# Designing a minibinder against a columbine RNase H1 N-terminal domain protein

A surface that mixes lysines and carboxylates with aromatic side chains poses an awkward problem: a binder has to cover the greasy parts without stripping water from charges it cannot pair. That was the situation with this ribonuclease H1 N-terminal domain-containing protein from Aquilegia coerulea, whose sequence here may be just one domain.

Target: MDKKDNKYAVYRGRNPGVYDSWLKAKQQVDKYPRNCYEKLDPVTGKSPSKPYVVHRGREPGVYDSWRRTHPQVVGHPNASYEKAKSFDDAHGN

Starting minibinder, 85 residues: LPKELRGLSEEDVEDFENFLDDIPDYVQENIDRMSIEDAVDYGRRRFRRVYAGKKHLSRSTKRRLFNLLSRQVTDFYGFALFNLQ

A model of the two together, with the target as the first chain:
């Protein structure tokens, strides 16, 4: 049975880097303050482009990844954000 | 290494990691039509099927792996809802 090509990028954690399993990545972020990580696109091997809307945060607006959204909301009192269905939806189109 | 995996052979650890790694893909593909309870139940059913025949593992060891599996599926579900859709 072919092994799945699941990779996870840890941006903030015990040892930042790319890990080839969920369990390995989780060890880097579990109970780590303000951790930041994401699953990489298995086809491109890169951070997936996904729409996030920050309603309340350091700089409200539309962002294209969790990596870019994280500094706007994590550690910010009363932060409010959501993942939109599409970039058009995030911009109110 | 999670404490639940301490004392296991390298082969048994690898078997569990490979078993667990198939569950994130299923959850990601179906998350729009499954609850967290559905995801955990899926993981638990697969665990019982795969691990029932592993006679070299003690009942205590299987219980620890079952609990670790349940926690990882729960955590992955939350991760997937926010980061992968």
């Amino acid at each position: 049975m072919d092994k799945k090509d699941n990779k996870y990028a840890v941006y903030r954690g015990r040892n930042p880097g790319v890990y080839d399993s969920w369990l390995k990545a989780k060890q880097q972020v579990d109970k780590y303050p303000r951790n930041c990580y994401e699953k990489l696109d298995p086809v491109t091997g890169k951070s997936p482009s996904k729409p996030y809307v920050v309603h309340r945060g350091r700089e409200p607006g539309v962002y294209d990844s969790w990596r870019r959204t994280h500094p706007q909301v994590v550690g910010h009192p009363n932060a409010s954000y959501e993942k939109a269905k599409s970039f058009d939806d995030a911009h109110g189109n | 290494l999670p404490k639940e995996l301490r004392g296991l052979s390298e082969e048994d650890v690898e078997d569990f990691e490979n078993f667990l790694d198939d569950i994130p893909d299923y959850v990601q593909e179906n998350i729009d039509r499954m609850s967290i309870e559905d995801a955990v139940d899926y993981g638990r059913r697969r665990f019982r099927r795969v691990y029932a025949g592993k006679k070299h593992l003690s009942r205590s060891t299987k219980r620890r792996l079952f609990n670790l599996l349940s926690r990882q599926v729960t955590d992955f579900y939350g991760f997937a809802l926010f980061n992968l859709q």

Every structure and binding outcome here was computed, not measured. Each mutant was made from the baseline, meaning the best design up to that point, and compared with it. The starting binder had no reliably predicted position on the target.

## Q72E

The predicted verdict on Q72E was a setback. The replacement turned a neutral amide in the binder's third helix into a carboxylate of similar size. Neither version docked convincingly, so no contacts could explain the difference, and the starting design stayed.

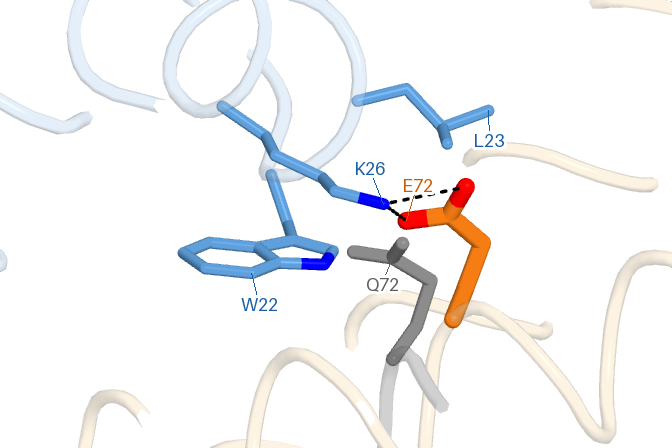
Q72E near target W22, L23 and K26, with the old side chain gray, the new one orange and target residues blue. These views use one predicted model apiece and draw its polar contacts as dashes; only those that persist from model to model count as bonds in the text.

## L20P/F76L

With L20P/F76L, the modelled association seemed to deteriorate. Proline removed a backbone hydrogen bond donor from helix 1, while leucine took an aromatic ring out of helix 3. Either could have hurt, but the placement remained too uncertain to tell.

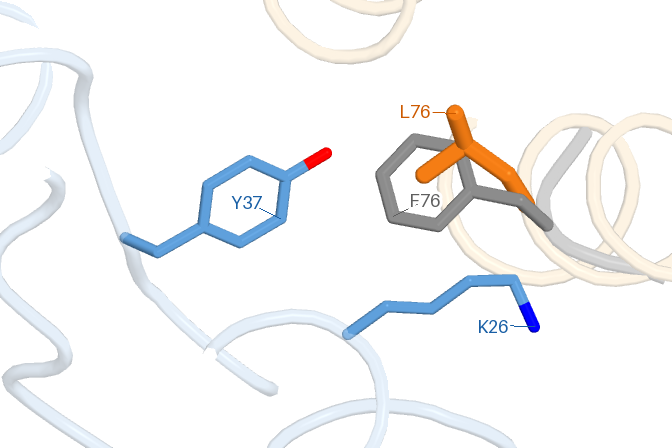
F76L near target K26 and Y37, with the old binder laid onto the new pose.

## E17D/N83S

E17D/N83S undermined the predicted interaction. Both replacements shortened a polar side chain, in helices 1 and 3 respectively, and kept the charge as it was. Again there was no trustworthy interface to interpret, and the pair was dropped.

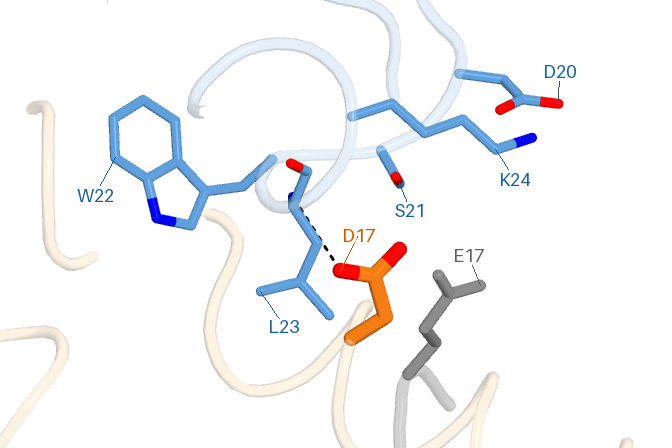
E17D beside the target stretch from D20 to K24.

## D21T

Between the baseline and the D21T mutant, the better predicted binder was the baseline. Threonine removed a negative charge from helix 1 and added a beta branch, which helices generally tolerate poorly. Without a dependable pose, the cause stayed open.

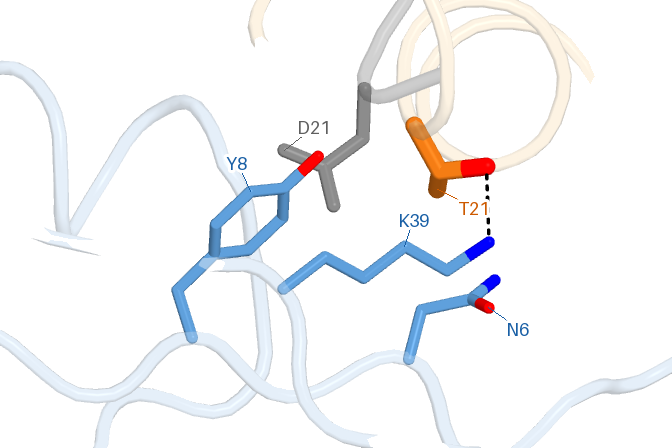
D21T near target N6, Y8 and K39, with the old binder laid onto the new pose.

## F79N/L84F

The F79N/L84F mutant underperformed the baseline in predicted binding. It swapped one helix 3 ring for a small amide and installed another nearer the C terminus. The binding position was still unresolved, and neither replacement was kept.

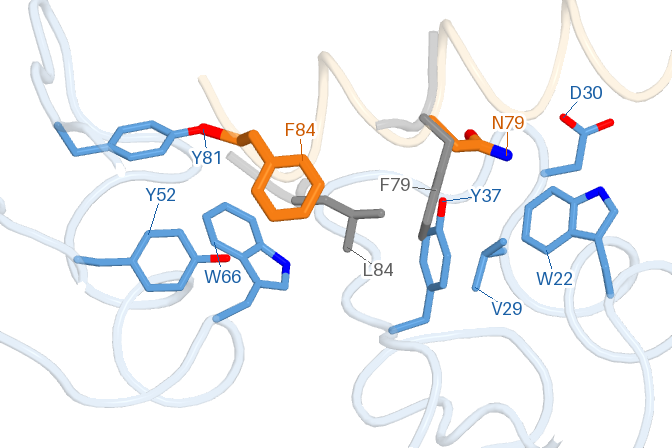
F79N/L84F with target residues including W22, Y37, W66 and Y81, the old binder laid onto the new pose.

## D22Y

For D22Y, the calculation came out as an improvement. The binder now had a confident position, with its new helix 1 tyrosine lying against target M1 and K4 and hydrogen bonding to the backbone of target D2.

Tyrosine probably suited this spot because its ring could rest on methionine and the hydrocarbon part of lysine while its hydroxyl remained available to polar partners. Aspartate had offered little nonpolar surface, and its charge may have been unwelcome near target D2. This mutant became the baseline.

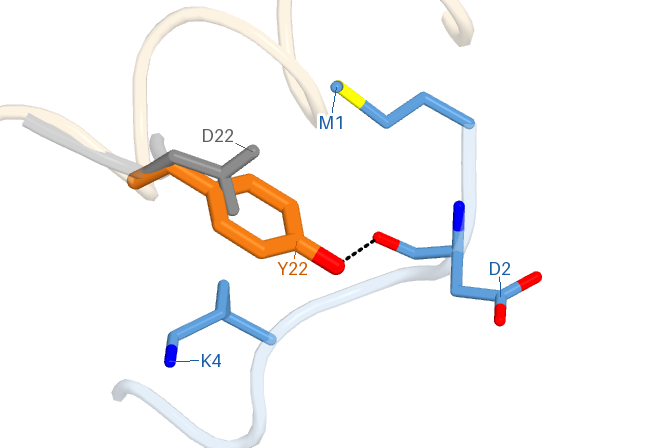
D22Y with target M1, D2 and K4.

## Q72W

With Q72W, predicted binding fell off sharply. In the baseline, binder Q72 hydrogen bonded to target W22 and leaned on target L23, whereas the mutant could no longer be placed with confidence.

A hydrophobic neighbor evidently did not guarantee room for an indole. The earlier Q72E had also done worse, though before any clear pose existed, so I would infer a preference for both the size and the neutral amide of glutamine.

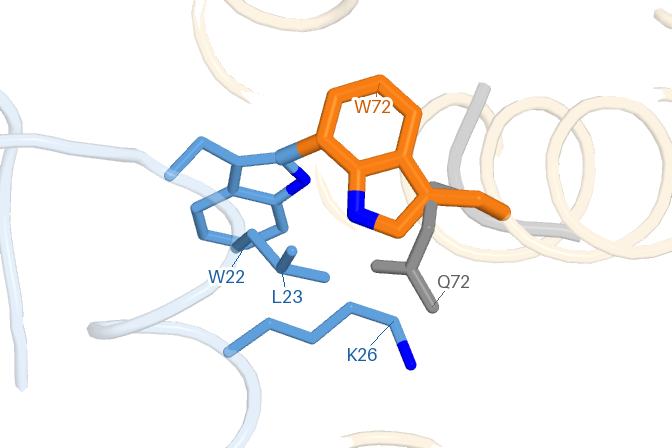
Q72W with target W22, L23 and K26.

## Q28R/F79Y

Q28R/F79Y severely undermined the modelled interaction. Binder Q28, in helix 1, had only grazed target K39, while binder F79 had nestled against target W22, Y37 and E38. The mutant lost the defined pose.

Arginine would have brought a positive charge toward a lysine, and tyrosine would have added a hydroxyl to a possibly snug site. Both were plausible liabilities, and the pair did not separate them.

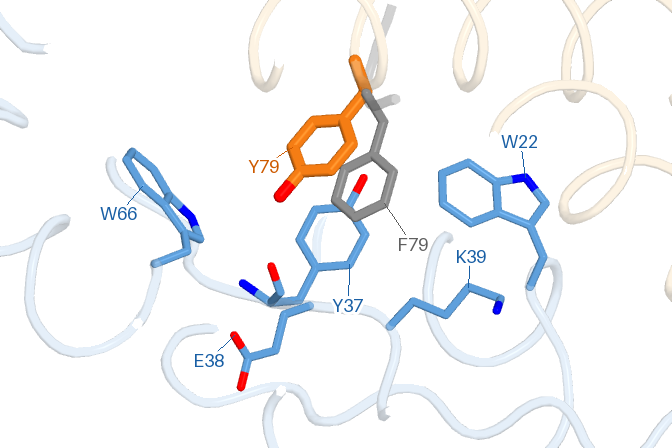
F79Y near target W22, Y37, E38, K39 and W66, with the mutant laid onto the earlier pose.

## E17P/F76M

Of the baseline and E17P/F76M, the baseline was the better predicted binder by a wide margin. Binder E17 had hydrogen bonded to target S21 and lain along target L23 and K24, and binder F76 had rested on target W22. No reliable arrangement survived the replacements.

Proline could not reproduce glutamate's polar contact and may have distorted helix 1. Methionine stayed hydrophobic but gave up a rigid ring, so either change could have contributed.

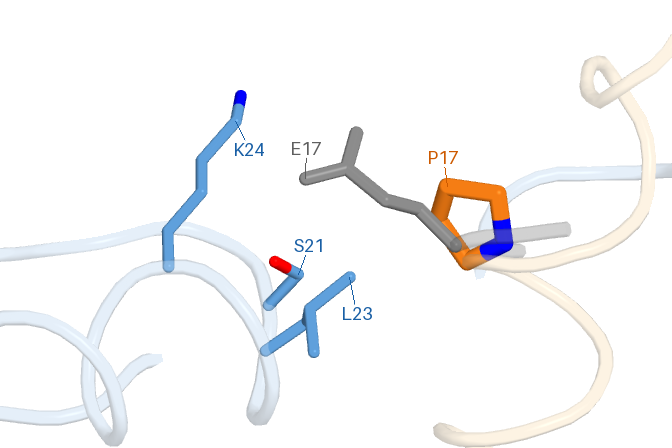
E17P near target S21, L23 and K24, with the mutant laid onto the earlier pose.

## E17Y

The E17Y mutant fell far short of the baseline in predicted binding. This time position 17 changed alone, and that was enough to leave the docking uncertain.

Glutamate had provided a slim stalk against target L23 and K24 and a polar tip for target S21. Tyrosine could also pack and hydrogen bond in principle, so its bulk, its different reach or the missing charge near the lysine was the likely trouble.

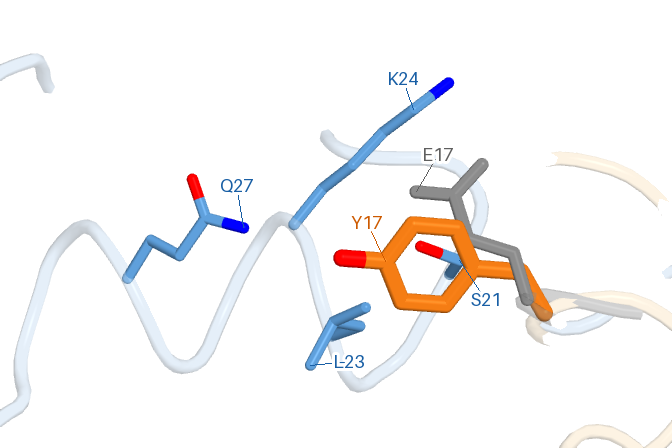
E17Y near target S21, L23, K24 and Q27, with the mutant laid onto the earlier pose.

## N18D/Q85A

In summary, N18D/Q85A was a predicted setback. Binder N18, in helix 1, had hydrogen bonded to the backbone of target M1 and touched target M1, D2 and K3. Aspartate gained a salt bridge to K3 but lost the hydrogen bond and the D2 contact. At the binder's tail, A85 kept the backbone hydrogen bond that Q85 had made to target K83.

The contact changes pointed toward N18D, although it was not tested alone. A new salt bridge apparently did not compensate for what was given up, and the baseline stayed.

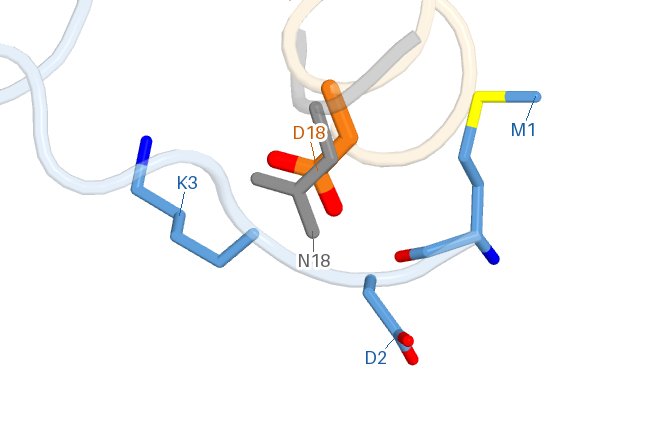
N18D with target M1, D2 and K3.

## D21N/F79S

With D21N/F79S, the computed association deteriorated badly, and the pose became unreliable. Binder D21 had packed against target K4 and S21, hydrogen bonded to the backbone of target W22, and used its own backbone to bond to target N6.

Asparagine kept the shape but lost the charge, and a carboxylate is the stronger hydrogen bond acceptor. Serine, meanwhile, removed the ring that binder F79 had set against target W22, Y37 and E38. The blame could not be divided.

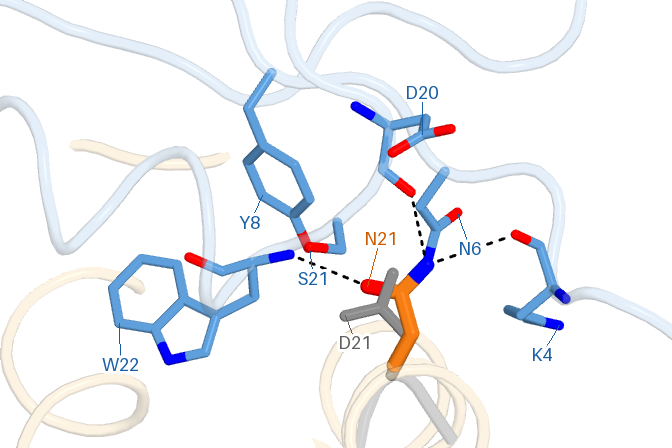
D21N among target K4, N6, Y8, D20, S21 and W22.

## Y22D/D75P

Y22D/D75P heavily weakened the predicted interaction. Reverting binder Y22 removed the ring that had met target M1, D2 and K4. Binder D75 had packed on target K26 and formed a salt bridge with it, despite sitting near the like charge of target D30.

The mutant had no credible placement, like the earlier designs with aspartate at 22. However, a proline within helix 3 could have been damaging too, so the value of D75 itself remained unknown.

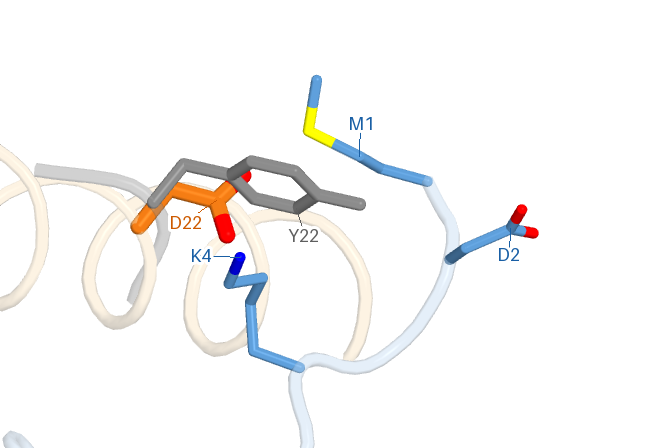
Y22D near target M1, D2 and K4, with the mutant laid onto the earlier pose.

## F76W

Set against F76W, the baseline was by far the better predicted binder. The phenylalanine's contact with target W22 gave way to an uncertain pose.

Tryptophan preserved aromaticity, so shape or size was the likelier problem. Leucine and methionine had also appeared here in losing pairs, which was consistent with a specific fit for phenylalanine without proving it.

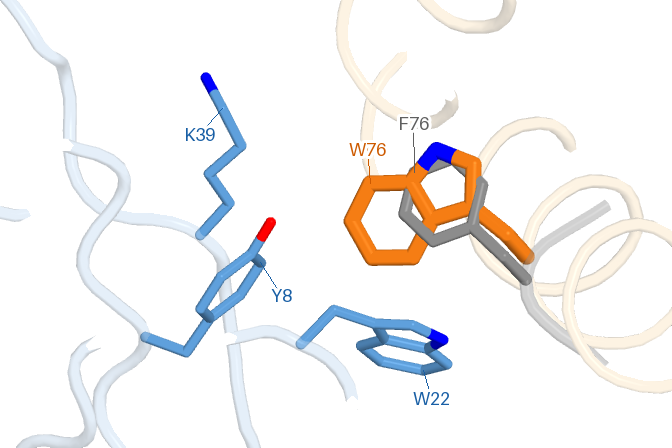
F76W with target Y8, W22 and K39.

## N83M

The N83M mutant outperformed the baseline in predicted binding. Near the end of helix 3, asparagine had contributed only a backbone hydrogen bond to target Y52. Methionine instead packed against target E38 and W66, plausibly because its longer, flexible, nonpolar side chain could settle onto that surface.

The rest of the interface shifted too. Binder F16 met target L23, and binder D25 lost its salt bridge to target K39 while coming to rest on target K4. The backbone bond to target K83 passed from binder Q85 to F82, and binder D15 lost its bond to the target M1 backbone. The gain may therefore have been partly nonlocal. N83M joined D22Y in the baseline.

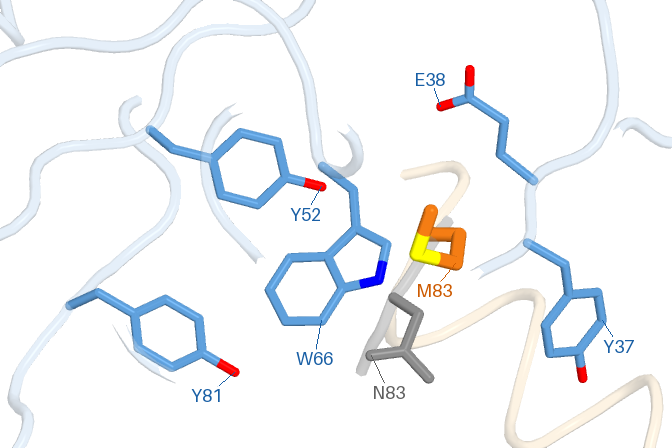
N83M with target Y37, E38, Y52, W66 and Y81.

## Y22W

The predicted result for Y22W was a major setback. Binder Y22 had still been packing on target M1 and K4 and bonding to the target D2 backbone, but with tryptophan the model found no convincing pose.

Since both aspartate and tryptophan fared worse here, neither polarity nor aromatic surface alone seemed sufficient. Tyrosine's particular combination of ring size and hydroxyl was the simplest explanation.

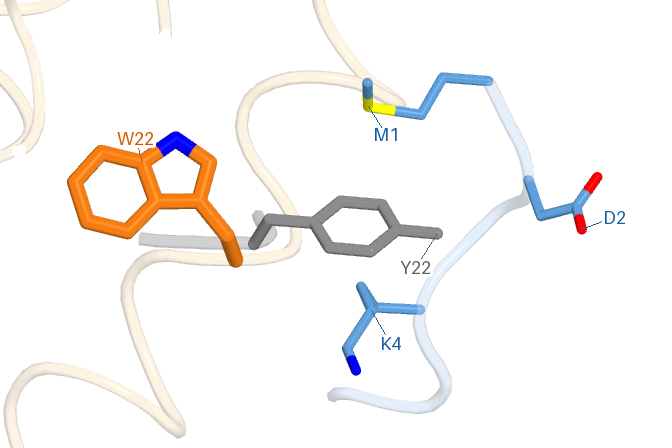
Y22W near target M1, D2 and K4, with the mutant laid onto the earlier pose.

## Q28E/V50Y

With Q28E/V50Y, the modelled association seemed to improve. Binder Q28 had by then been hydrogen bonding to target K39, and glutamate turned this into a salt bridge with packing. That charge pairing fitted the earlier loss with Q28R/F79Y. In helix 2, binder Y50 kept valine's contact with target M1 and added a hydrogen bond to its backbone.

Elsewhere, binder D15 regained its bond to the target M1 backbone, and binder L84 lost contact with target K39. Both replacements made chemical sense, neither could claim the gain alone, and both were carried forward.

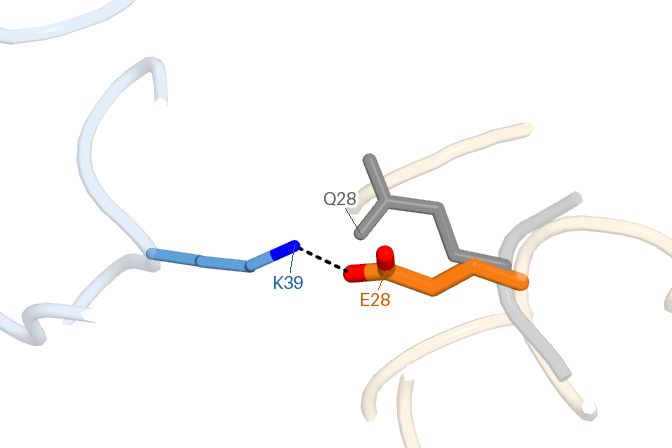
Q28E with target K39.

## E17H/M83W

E17H/M83W greatly undermined the predicted interaction. In this baseline, binder E17 lay against target L23 and K24, while binder M83 packed on target E38 and made a backbone hydrogen bond to target K50. The mutant could not be positioned reliably.

Both replacements put rigid rings where flexible chains had been. Histidine may have shared tyrosine's difficulty at 17, and tryptophan may have crowded 83, but their effects were not separable. The baseline was retained.

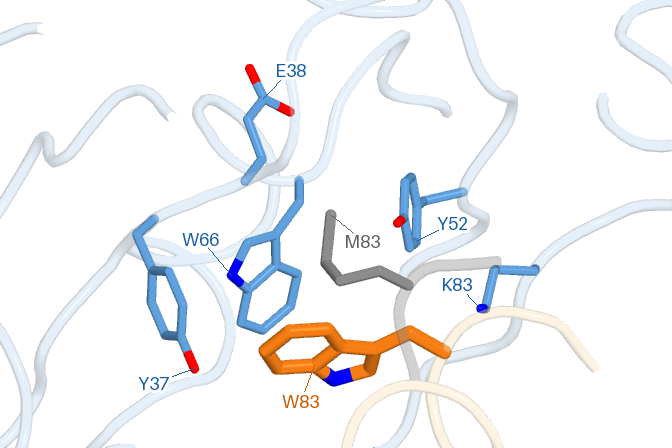
M83W near target Y37, E38, Y52, W66 and K83, with the mutant laid onto the earlier pose.

## The resulting design

The best design overall carried D22Y/Q28E/V50Y/N83M. It had a confidently modelled interface and was predicted to bind far better than the start.

Final sequence: LPKELRGLSEEDVEDFENFLDYIPDYVEENIDRMSIEDAVDYGRRRFRRYYAGKKHLSRSTKRRLFNLLSRQVTDFYGFALFMLQ

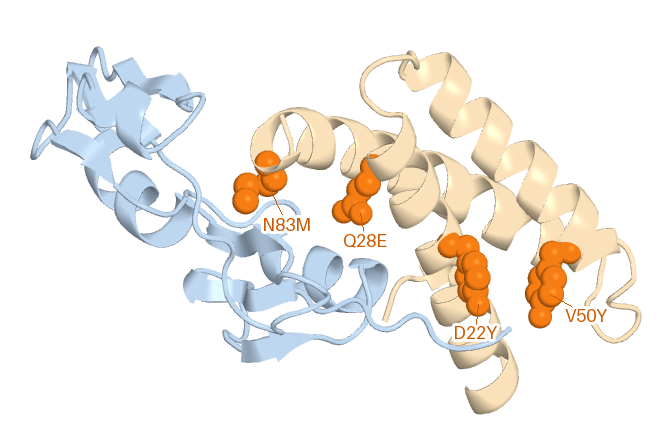
The whole final complex, with the target pale blue, the binder pale orange and side chains that differ from the start as orange spheres.

## What the predictions favored at this site

At the target's N terminus, from M1 to K4, the predictions favored side chains that could both pack and hydrogen bond to backbone. Tyrosine at binder 22 had the clearest support, with binder N18 and Y50 alongside it.

Around target W22 and L23, they favored close fit over added bulk: glutamine at binder 72, phenylalanine at 76 and glutamate at 17. Binder F79 and D21 also held this region, although the evidence for F79 came only from paired replacements. Toward target E38, flexible methionine was preferred at binder 83, while neighboring binder F82 covered target W66 and Y81 in the final model.

Acidic binder residues D25, E28 and D75 paired with target K4, K39 and K26, respectively. Even so, the predictions did not reward negative charge everywhere, as Q72E and N18D/Q85A showed. They argued against tryptophan at binder 22, 72 and 76 and tyrosine at 17. More tentatively, they disfavored proline within the contacting helices, a positive charge facing target K39, and trading a backbone hydrogen bond for a salt bridge.